The target was an anti-anti-sigma factor from Thiothrix eikelboomii, possibly a single domain of it: MSITENSIRISRQADHTVITLQGVLDQELSSNLVPLVSKVAPPIIFDLRQVSYVTAAGSRVILGYYQSFGVKPILRYANQNIIELLDLTGTLNYVSLAEDEPITTAN

The starting binder was a nanobody, numbered here sequentially along its chain: EVQLVESGGGLVQAGGSLRLSCVASGITLGNKSVAWYRQPPGNERDWVATISGSTTYYADSVKGRFTVSRDNAKNTLYLQMNSLEPEDTATYYCWDNLDDIWGQGTLVTVSS

This is the structural model for those sequences.
């Protein structure tokens, strides 16, 4: 059985910052994430492609960004279970979901 | 050499207005995410406003009073500050997100 390690990667782009999370956004990963995102000006994207699960602690960090900056972070590639948890906890109201549209050749 | 140079700071009375400029050299601002921060005396640096593409973002404390904009022909970022309050007193810095580069800052003092 492979051990999957949680990780945080910050990638500064020309027009935004991407915070890529891997593993489970639990209490441990959340405690490492808080000091990093508190310094990152909007707009930011949390990339959740490699996140299987978010706990209540993780939900609070995402909400905490909105509370600190007054700007909704964008969530990208959140799986359905994550979206349902954020909805259940009320955090979904304070994020913007990136559209998950099929590939088109639109500009 | 990449540089950001702020200017336009000074002493202004409460209720007044001031326009800050940040001229970039060595990089092109273009549609990049660039921001204003401020550091009040004895405090940490706080985010003020961001412009990314044509979209602008503001801290709650400055919404409706401050406007961020840019002039790509002059490679310059602006911060128009209206209805200034003493709590706006700070050194104002511009910041380039992609390169994580700061200017040297320009001091704004708002007297009551």
């Amino acid at each position: 059985m492979s051990i999957t390690e949680n990780s945080i990667r910050i990638s500064r782009q020309a027009d935004h910052t991407v915070i890529t999370l891997q593993g489970v956004l639990d209490q441990e990963l959340s405690s490492n994430l808080v000091p990093l995102v508190s310094k990152v000006a909007p707009p930011i994207i949390f990339d959740l492609r490699q996140v299987s699960y978010v706990t209540a602690a993780g939900s609070r960090v995402i909400l905490g960004y909105y509370q600190s900056f007054g700007v909704k972070p964008i969530l990208r590639y959140a799986n359905q279970n994550i979206i349902e948890l954020l909805d259940l906890t009320g955090t979904l109201n304070y994020v913007s979901l990136a559209e998950d549209e099929p590939i088109t050749t639109a500009n | 050499e990449v540089q950001l140079v702020e200017s336009g700071g000074g002493l202004v009375q409460a209720g007044g207005s001031l326009r800050l400029s940040c001229v970039a050299s060595g990089i092109t601002l273009g549609n990049k995410s660039v921001a204003w921060y401020r550091q009040p005396p004895g405090n940490e640096r706080d985010w003020v406003a961001t412009i990314s593409g044509s979209t602008t973002y503001y801290a709650d404390s400055v919404k409706g009073r401050f406007t961020v904009s840019r002039d790509n022909a002059k490679n310059t970022l602006y911060l128009q500050m209206n209805s200034l309050e003493p709590e706006d007193t700070a050194t104002y810095y511009c910041w380039d997100n992609l390169d994580d580069i700061w200017g040297q800052g320009t001091l704004v003092t708002v007297s009551s």

The site had a largely polar part, R12 to T17, where a loop joined two strands, and a largely nonpolar part comprising A41, P42, P43, F69 and V71. The nanobody met the polar part mainly with CDR1 and CDR3, and the nonpolar part mainly with CDR2 and the framework residues Y37 and W47. All structures and binding outcomes here were predictions from modeled complexes, not measurements. Each step mutated the current lead, initially the starting nanobody.

The first step combined Y57E in CDR2 with D100N in CDR3 and was predicted to disfavor binding strongly. The binder's Y57 had rested on target P43 and V71, while its D100 formed a salt bridge with target R12. The variant could not be placed reliably. Putting charge against a nonpolar patch and neutralizing a salt bridge could each have been costly.

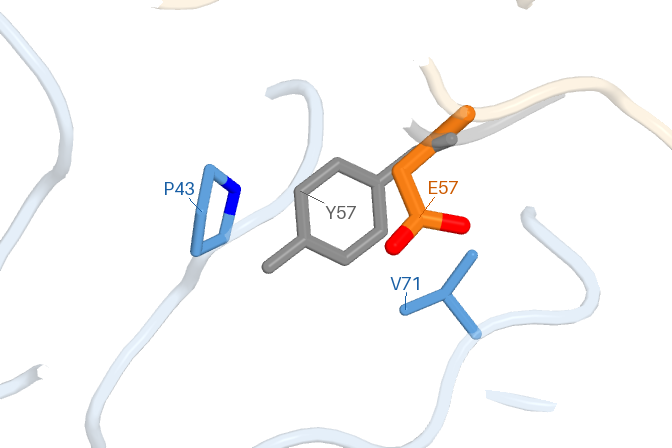
Y57E beside target P43 and V71, with the old side chain gray, the new one orange and target residues blue. Throughout, dashed lines are the polar contacts of just the one model drawn; only those that persist from model to model count as bonds in the text.

Y57F with L98E, in CDR3, weakened the predicted interaction. The binder adopted a different pose. Its F57 lay against target F69 and G70 instead of P43 and V71, and E98 traded leucine's contacts with target Q13 and A14 for a salt bridge to target K72. That new charge pair apparently did not compensate for the rearrangement.

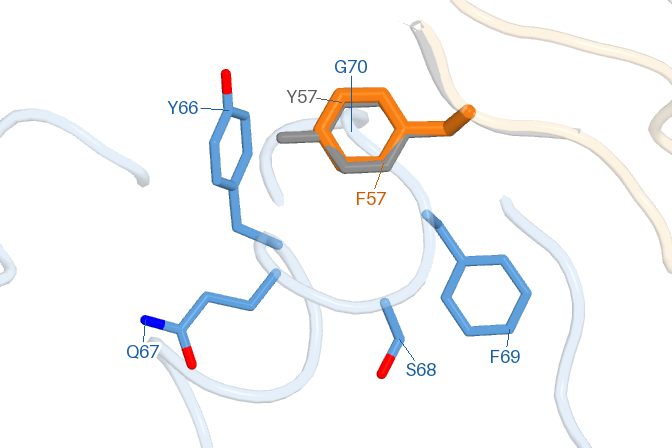
Y57F near target F69 and G70, with the old binder laid onto the new pose.

In predicted binding, S33Y in CDR1 with N97Y in CDR3 was a large setback. The binder's S33 had made a backbone-to-backbone hydrogen bond with target A14 and touched D15. Its N97 had hydrogen-bonded to target T17 and the backbone of Q13 and H16. No reliable complex emerged, perhaps because one or both rings crowded this loop.

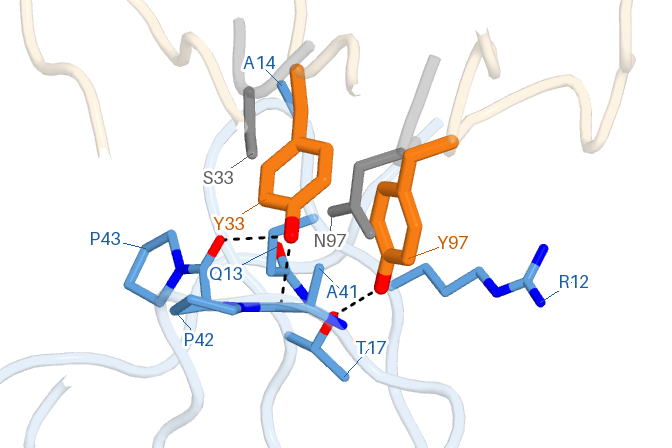
S33Y and N97Y near target R12, Q13, A14 and T17.

The next variant carried Y57H and D100E, and its computed affinity fell below that of the current lead. The binder's E100 preserved the salt bridge to target R12, and N97 gained a hydrogen bond to the same arginine. However, H57 touched target V71 without reaching P43. The smaller, more polar ring was a plausible cause, although it was not tested alone.

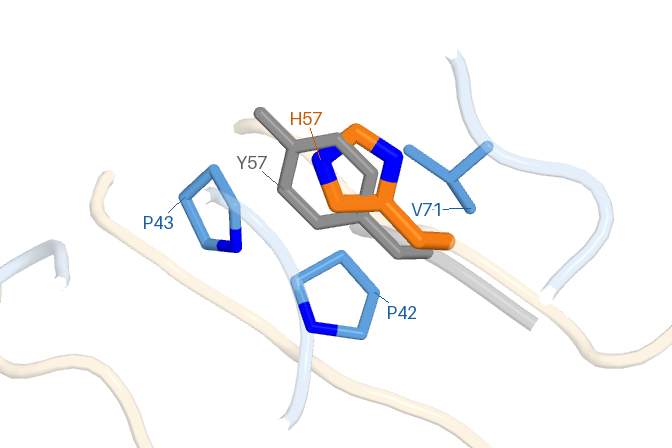
Y57H beside target P42, P43 and V71.

S33I with L98F probably left the binder holding the target far less tightly, according to the prediction. Both mutations added bulk against the target's Q13 to D15 loop, and the variant found no dependable position. Crowding at either residue could have been responsible.

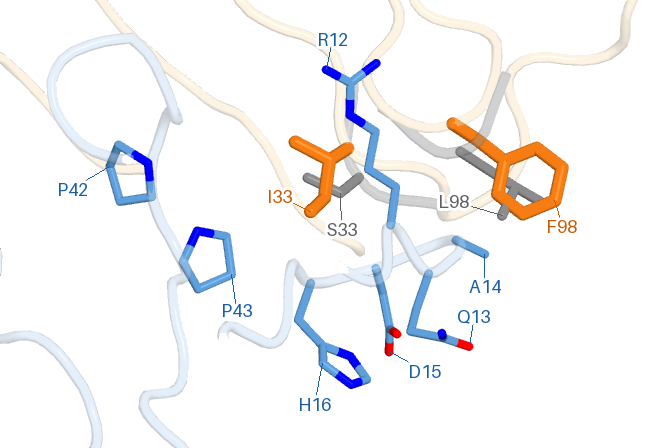
S33I and L98F along target R12 to H16.

Applied to the current lead, W95Y in CDR3 was predicted to favor binding. The tryptophan had leaned on target A41, whereas the tyrosine hydrogen-bonded to target R12. Its hydroxyl offered arginine an acceptor that tryptophan lacks, which may explain the gain. This variant became the current lead, and its N97 now bonded to target R12, T17 and the Q13 backbone.

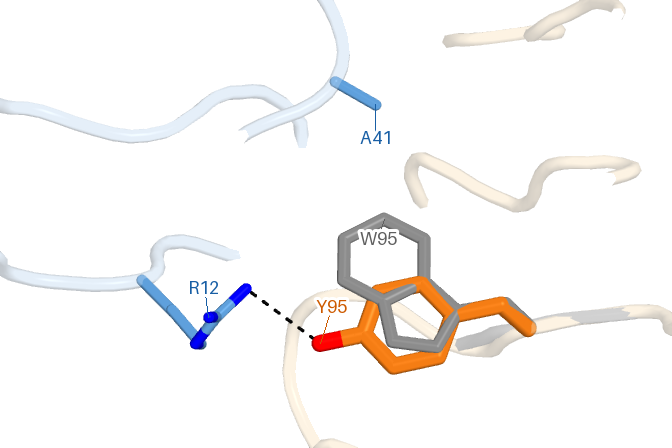
W95Y with target R12 and A41.

N97P greatly weakened the predicted interaction, and the complex could not be modeled with confidence. Proline has no polar side chain to maintain the bonds to target R12, Q13 and T17. Its ring also restricts the backbone and may have distorted CDR3.

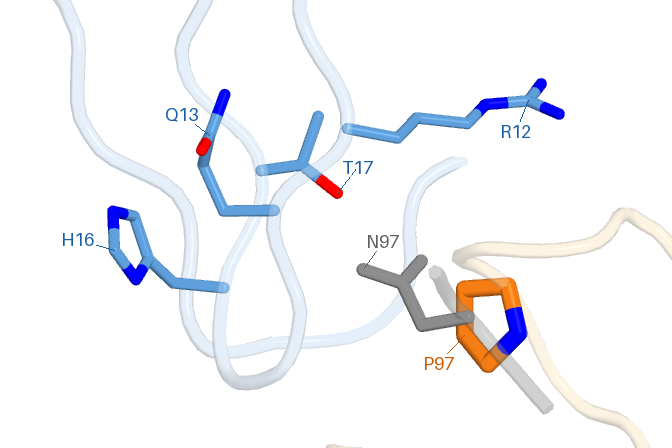
N97P near target R12, Q13, H16 and T17.

K32H in CDR1 with N97E marked a steep decline in computed binding. The binder's K32 had touched target A14, but the variant had no trustworthy pose to compare. Glutamate might seem suited to target R12, yet it cannot donate a hydrogen bond to a backbone carbonyl as asparagine can. The contribution of K32H remained unresolved.

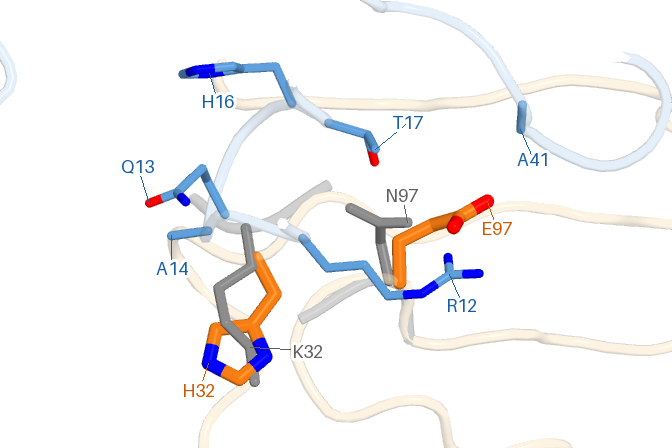
K32H and N97E near target R12, A14 and T17, with the variant laid onto the earlier pose.

With Y57W and Y58D, both in CDR2, predicted affinity dropped far below that of the current lead. The binder's W57 kept the contacts with target P43 and V71 and added P42, while residue 58 only grazed target F69 before and after. These contacts did not explain the loss.

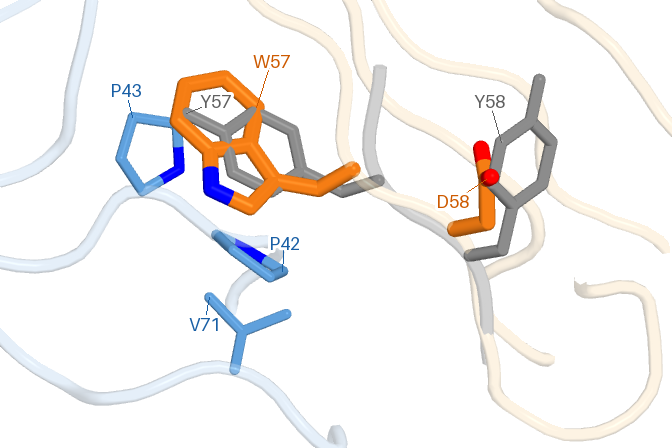
Y57W and Y58D near target P42, P43 and V71.

Y57R with L98F was expected to leave the binder much more loosely attached. No reliable pose was found. Arginine replaced the ring covering target P43 and V71 with a flexible, charged chain, and phenylalanine enlarged the residue facing target Q13 and A14. Either could have spoiled the fit.

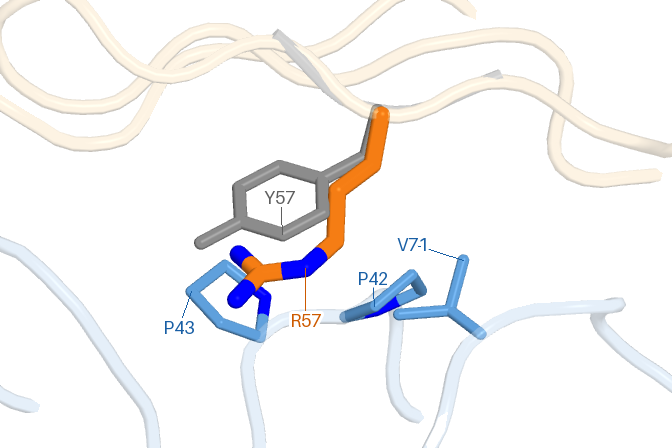
Y57R near target P42, P43 and V71, with the variant laid onto the earlier pose.

T50S in CDR2 together with N97H strongly disfavored binding in the model. The binder's T50 had hydrogen-bonded to the backbone of target P42, but serine only brushed A41 and P42. Its H97 bonded to target T17 and the H16 backbone, but no longer to R12 or Q13. Binder Y95 also lost its bond to target R12, and Y37 left target A41, although Y57 gained target P42. The cost seemed to be spread across the interface.

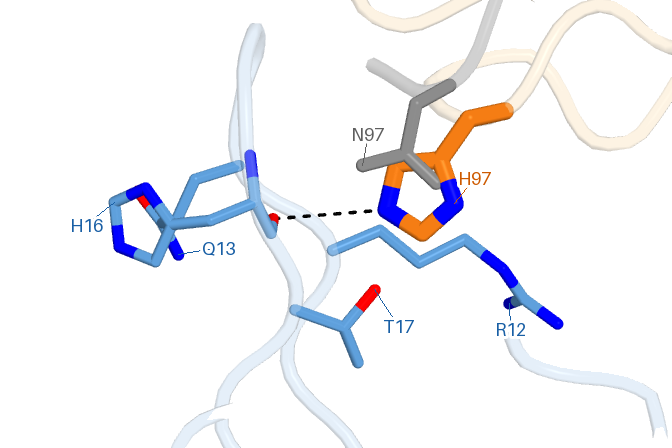
N97H among target R12, Q13, H16 and T17.

S52R, in CDR2, weakened the modeled interaction. Serine had hydrogen-bonded to the backbone of target D15, whereas arginine lay against D15 and P43 without forming a salt bridge. Binder E44 did gain a salt bridge to target K39, but the short, well-placed hydroxyl appeared to be worth more.

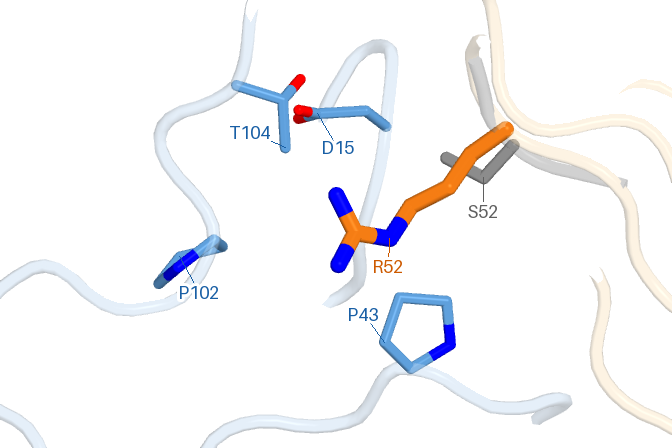
S52R beside target D15 and P43.

Y57K alone was a large loss in predicted binding and gave no dependable complex. This step isolated position 57, suggesting that a flexible, charged chain could not replace the tyrosine ring over target P43 and V71.

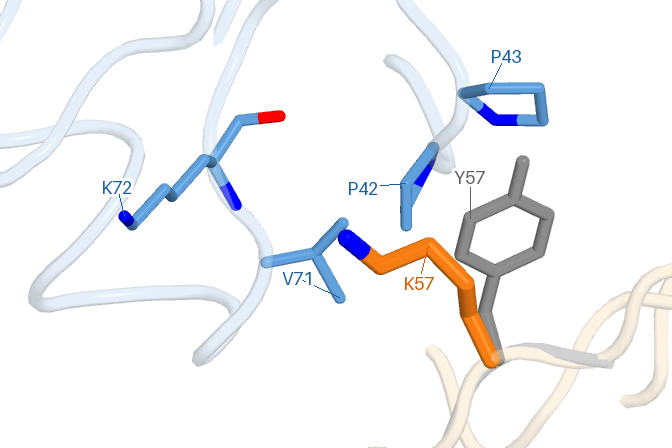
Y57K near target P43, V71 and K72, with the variant laid onto the earlier pose.

The variant carrying N97D and L98I had much lower computed affinity than the current lead. Its placement was uncertain. Aspartate kept asparagine's size but lost its hydrogen-bond donor, while isoleucine moved the branch point nearer the backbone beside target Q13 and A14. Their effects could not be separated.

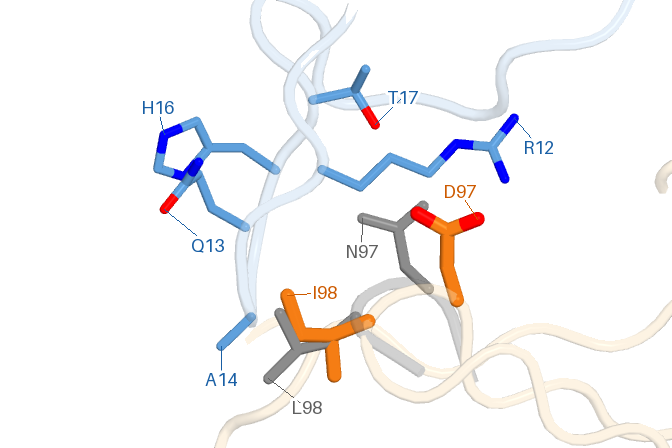
N97D and L98I near target R12, Q13, A14 and T17.

S52R with Y57D probably loosened binding greatly, judging by the model, which produced no reliable pose. S52R alone had been less damaging. The further loss therefore pointed to Y57D, which put a short acid where a ring had covered target P43 and V71.

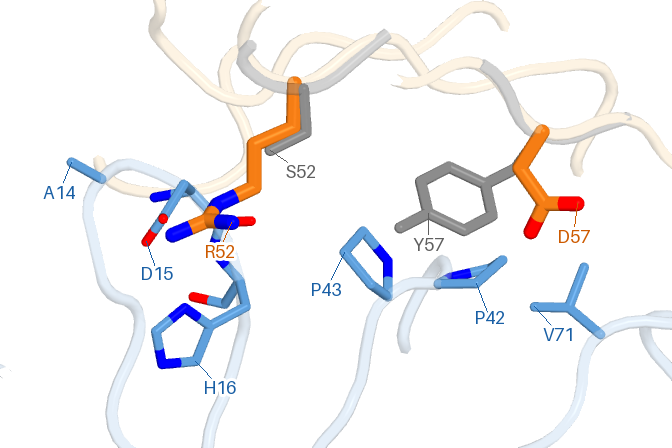
S52R and Y57D near target D15, P43 and V71, with the variant laid onto the earlier pose.

Applied to the current lead, L98Y was predicted to disfavor binding. Tyrosine retained the contacts with target Q13 and A14 and also reached R12. The contacts offered no clear reason for the decline, and showed that touching more of the target need not help.

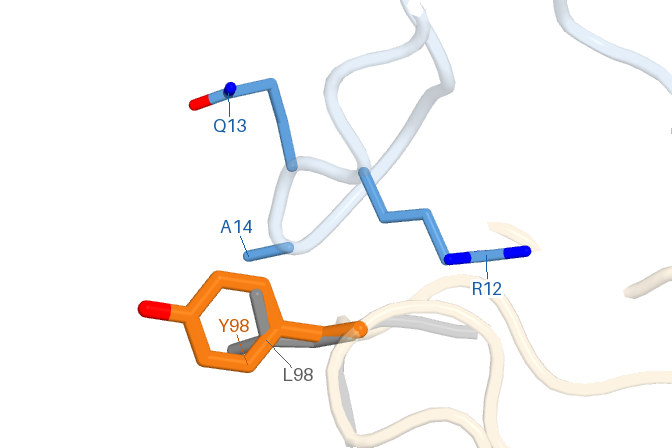
L98Y against target R12, Q13 and A14.

Y95W with N97R greatly strengthened the predicted interaction. The restored binder W95 lay against target R12, replacing tyrosine's hydrogen bond. The binder's R97 gave up the bond to target Q13 but kept that to T17, bonded to R12 through its own backbone, and lay along R12 and H16. It also reached the backbone of target A41 and P42. Arginine's length and hydrogen-bond donors apparently let it span both parts of the site. This variant became the current lead. It differed from the starting nanobody only by N97R and was computed to bind far better than that design too, so the arginine could be credited.

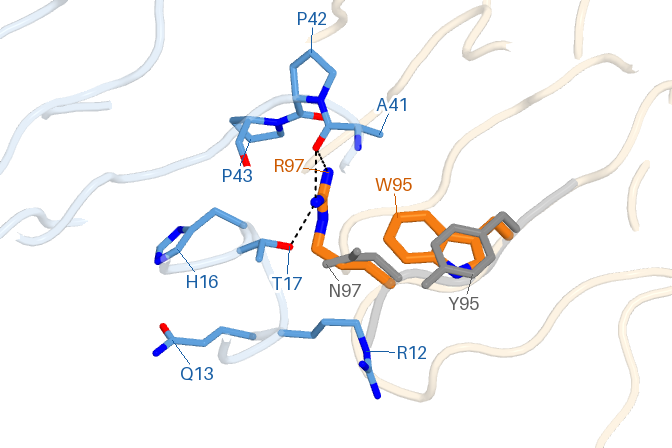
Y95W and N97R with target R12, H16, T17, A41 and P42.

In predicted binding, S33T fell far short of the current lead. Adding just a methyl group left the complex without a reliable pose. The binder's S33 sat close enough to target A14 for their backbones to bond, so there may have been no room for a branched side chain. The earlier results with tyrosine and isoleucine were consistent with this.

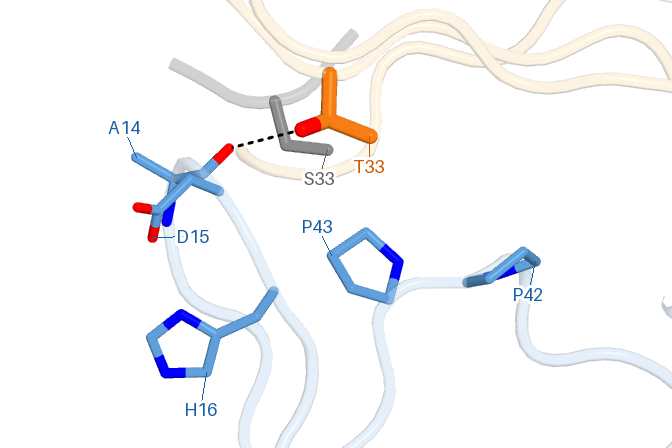
S33T near target A14, D15 and H16.

With T50F and R97Y, computed affinity decreased sharply, and the binder could not be positioned with confidence. Phenylalanine lacked the hydroxyl that had bonded to the backbone of target P42, and tyrosine was unlikely to reproduce arginine's bonds across the site. Either change could have sufficed.

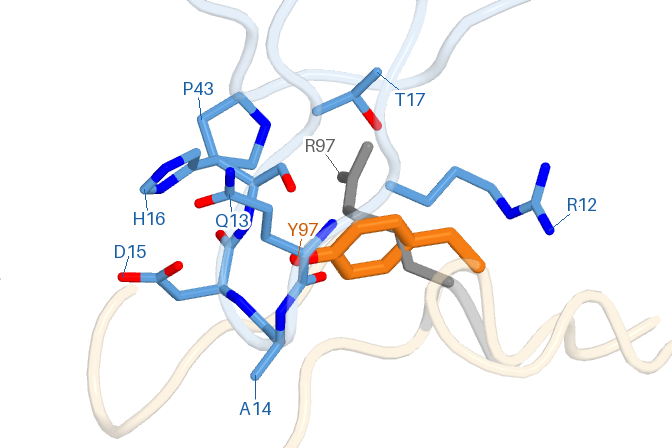
R97Y near target R12, H16 and T17, with the variant laid onto the earlier pose.

The best design overall was the starting nanobody with N97R alone, whose interface was modeled with confidence: EVQLVESGGGLVQAGGSLRLSCVASGITLGNKSVAWYRQPPGNERDWVATISGSTTYYADSVKGRFTVSRDNAKNTLYLQMNSLEPEDTATYYCWDRLDDIWGQGTLVTVSS

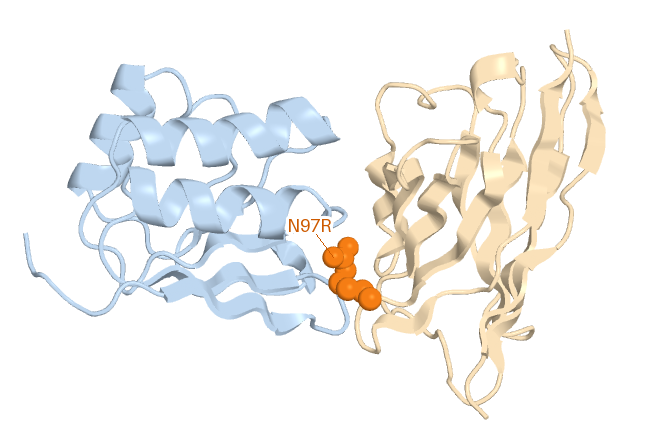
The final complex, with the target pale blue, the binder pale orange and the side chain that differs from the start as orange spheres.

For this target, the predictions favored a long hydrogen-bond donor at binder position 97, where arginine linked target R12 and T17 to the A41 and P42 backbone. They favored small polar residues close to the target backbone: binder S33 at A14, S52 at D15 and T50 at P42. Binder Y57, W47 and Y37 supplied aromatic cover for the nonpolar patch, L98 fitted against target Q13 and A14, and D100 paired with target R12. At binder position 95, tyrosine was preferred alongside N97, but only tryptophan was tested alongside R97.

The predictions argued against charge at binder position 57, added bulk at 33 or 52, tyrosine at 98 and proline at 97. Acids and aromatic rings at 97 also fared poorly, though only in combination with other mutations. Extra contacts or a new salt bridge were not enough in themselves to improve predicted binding.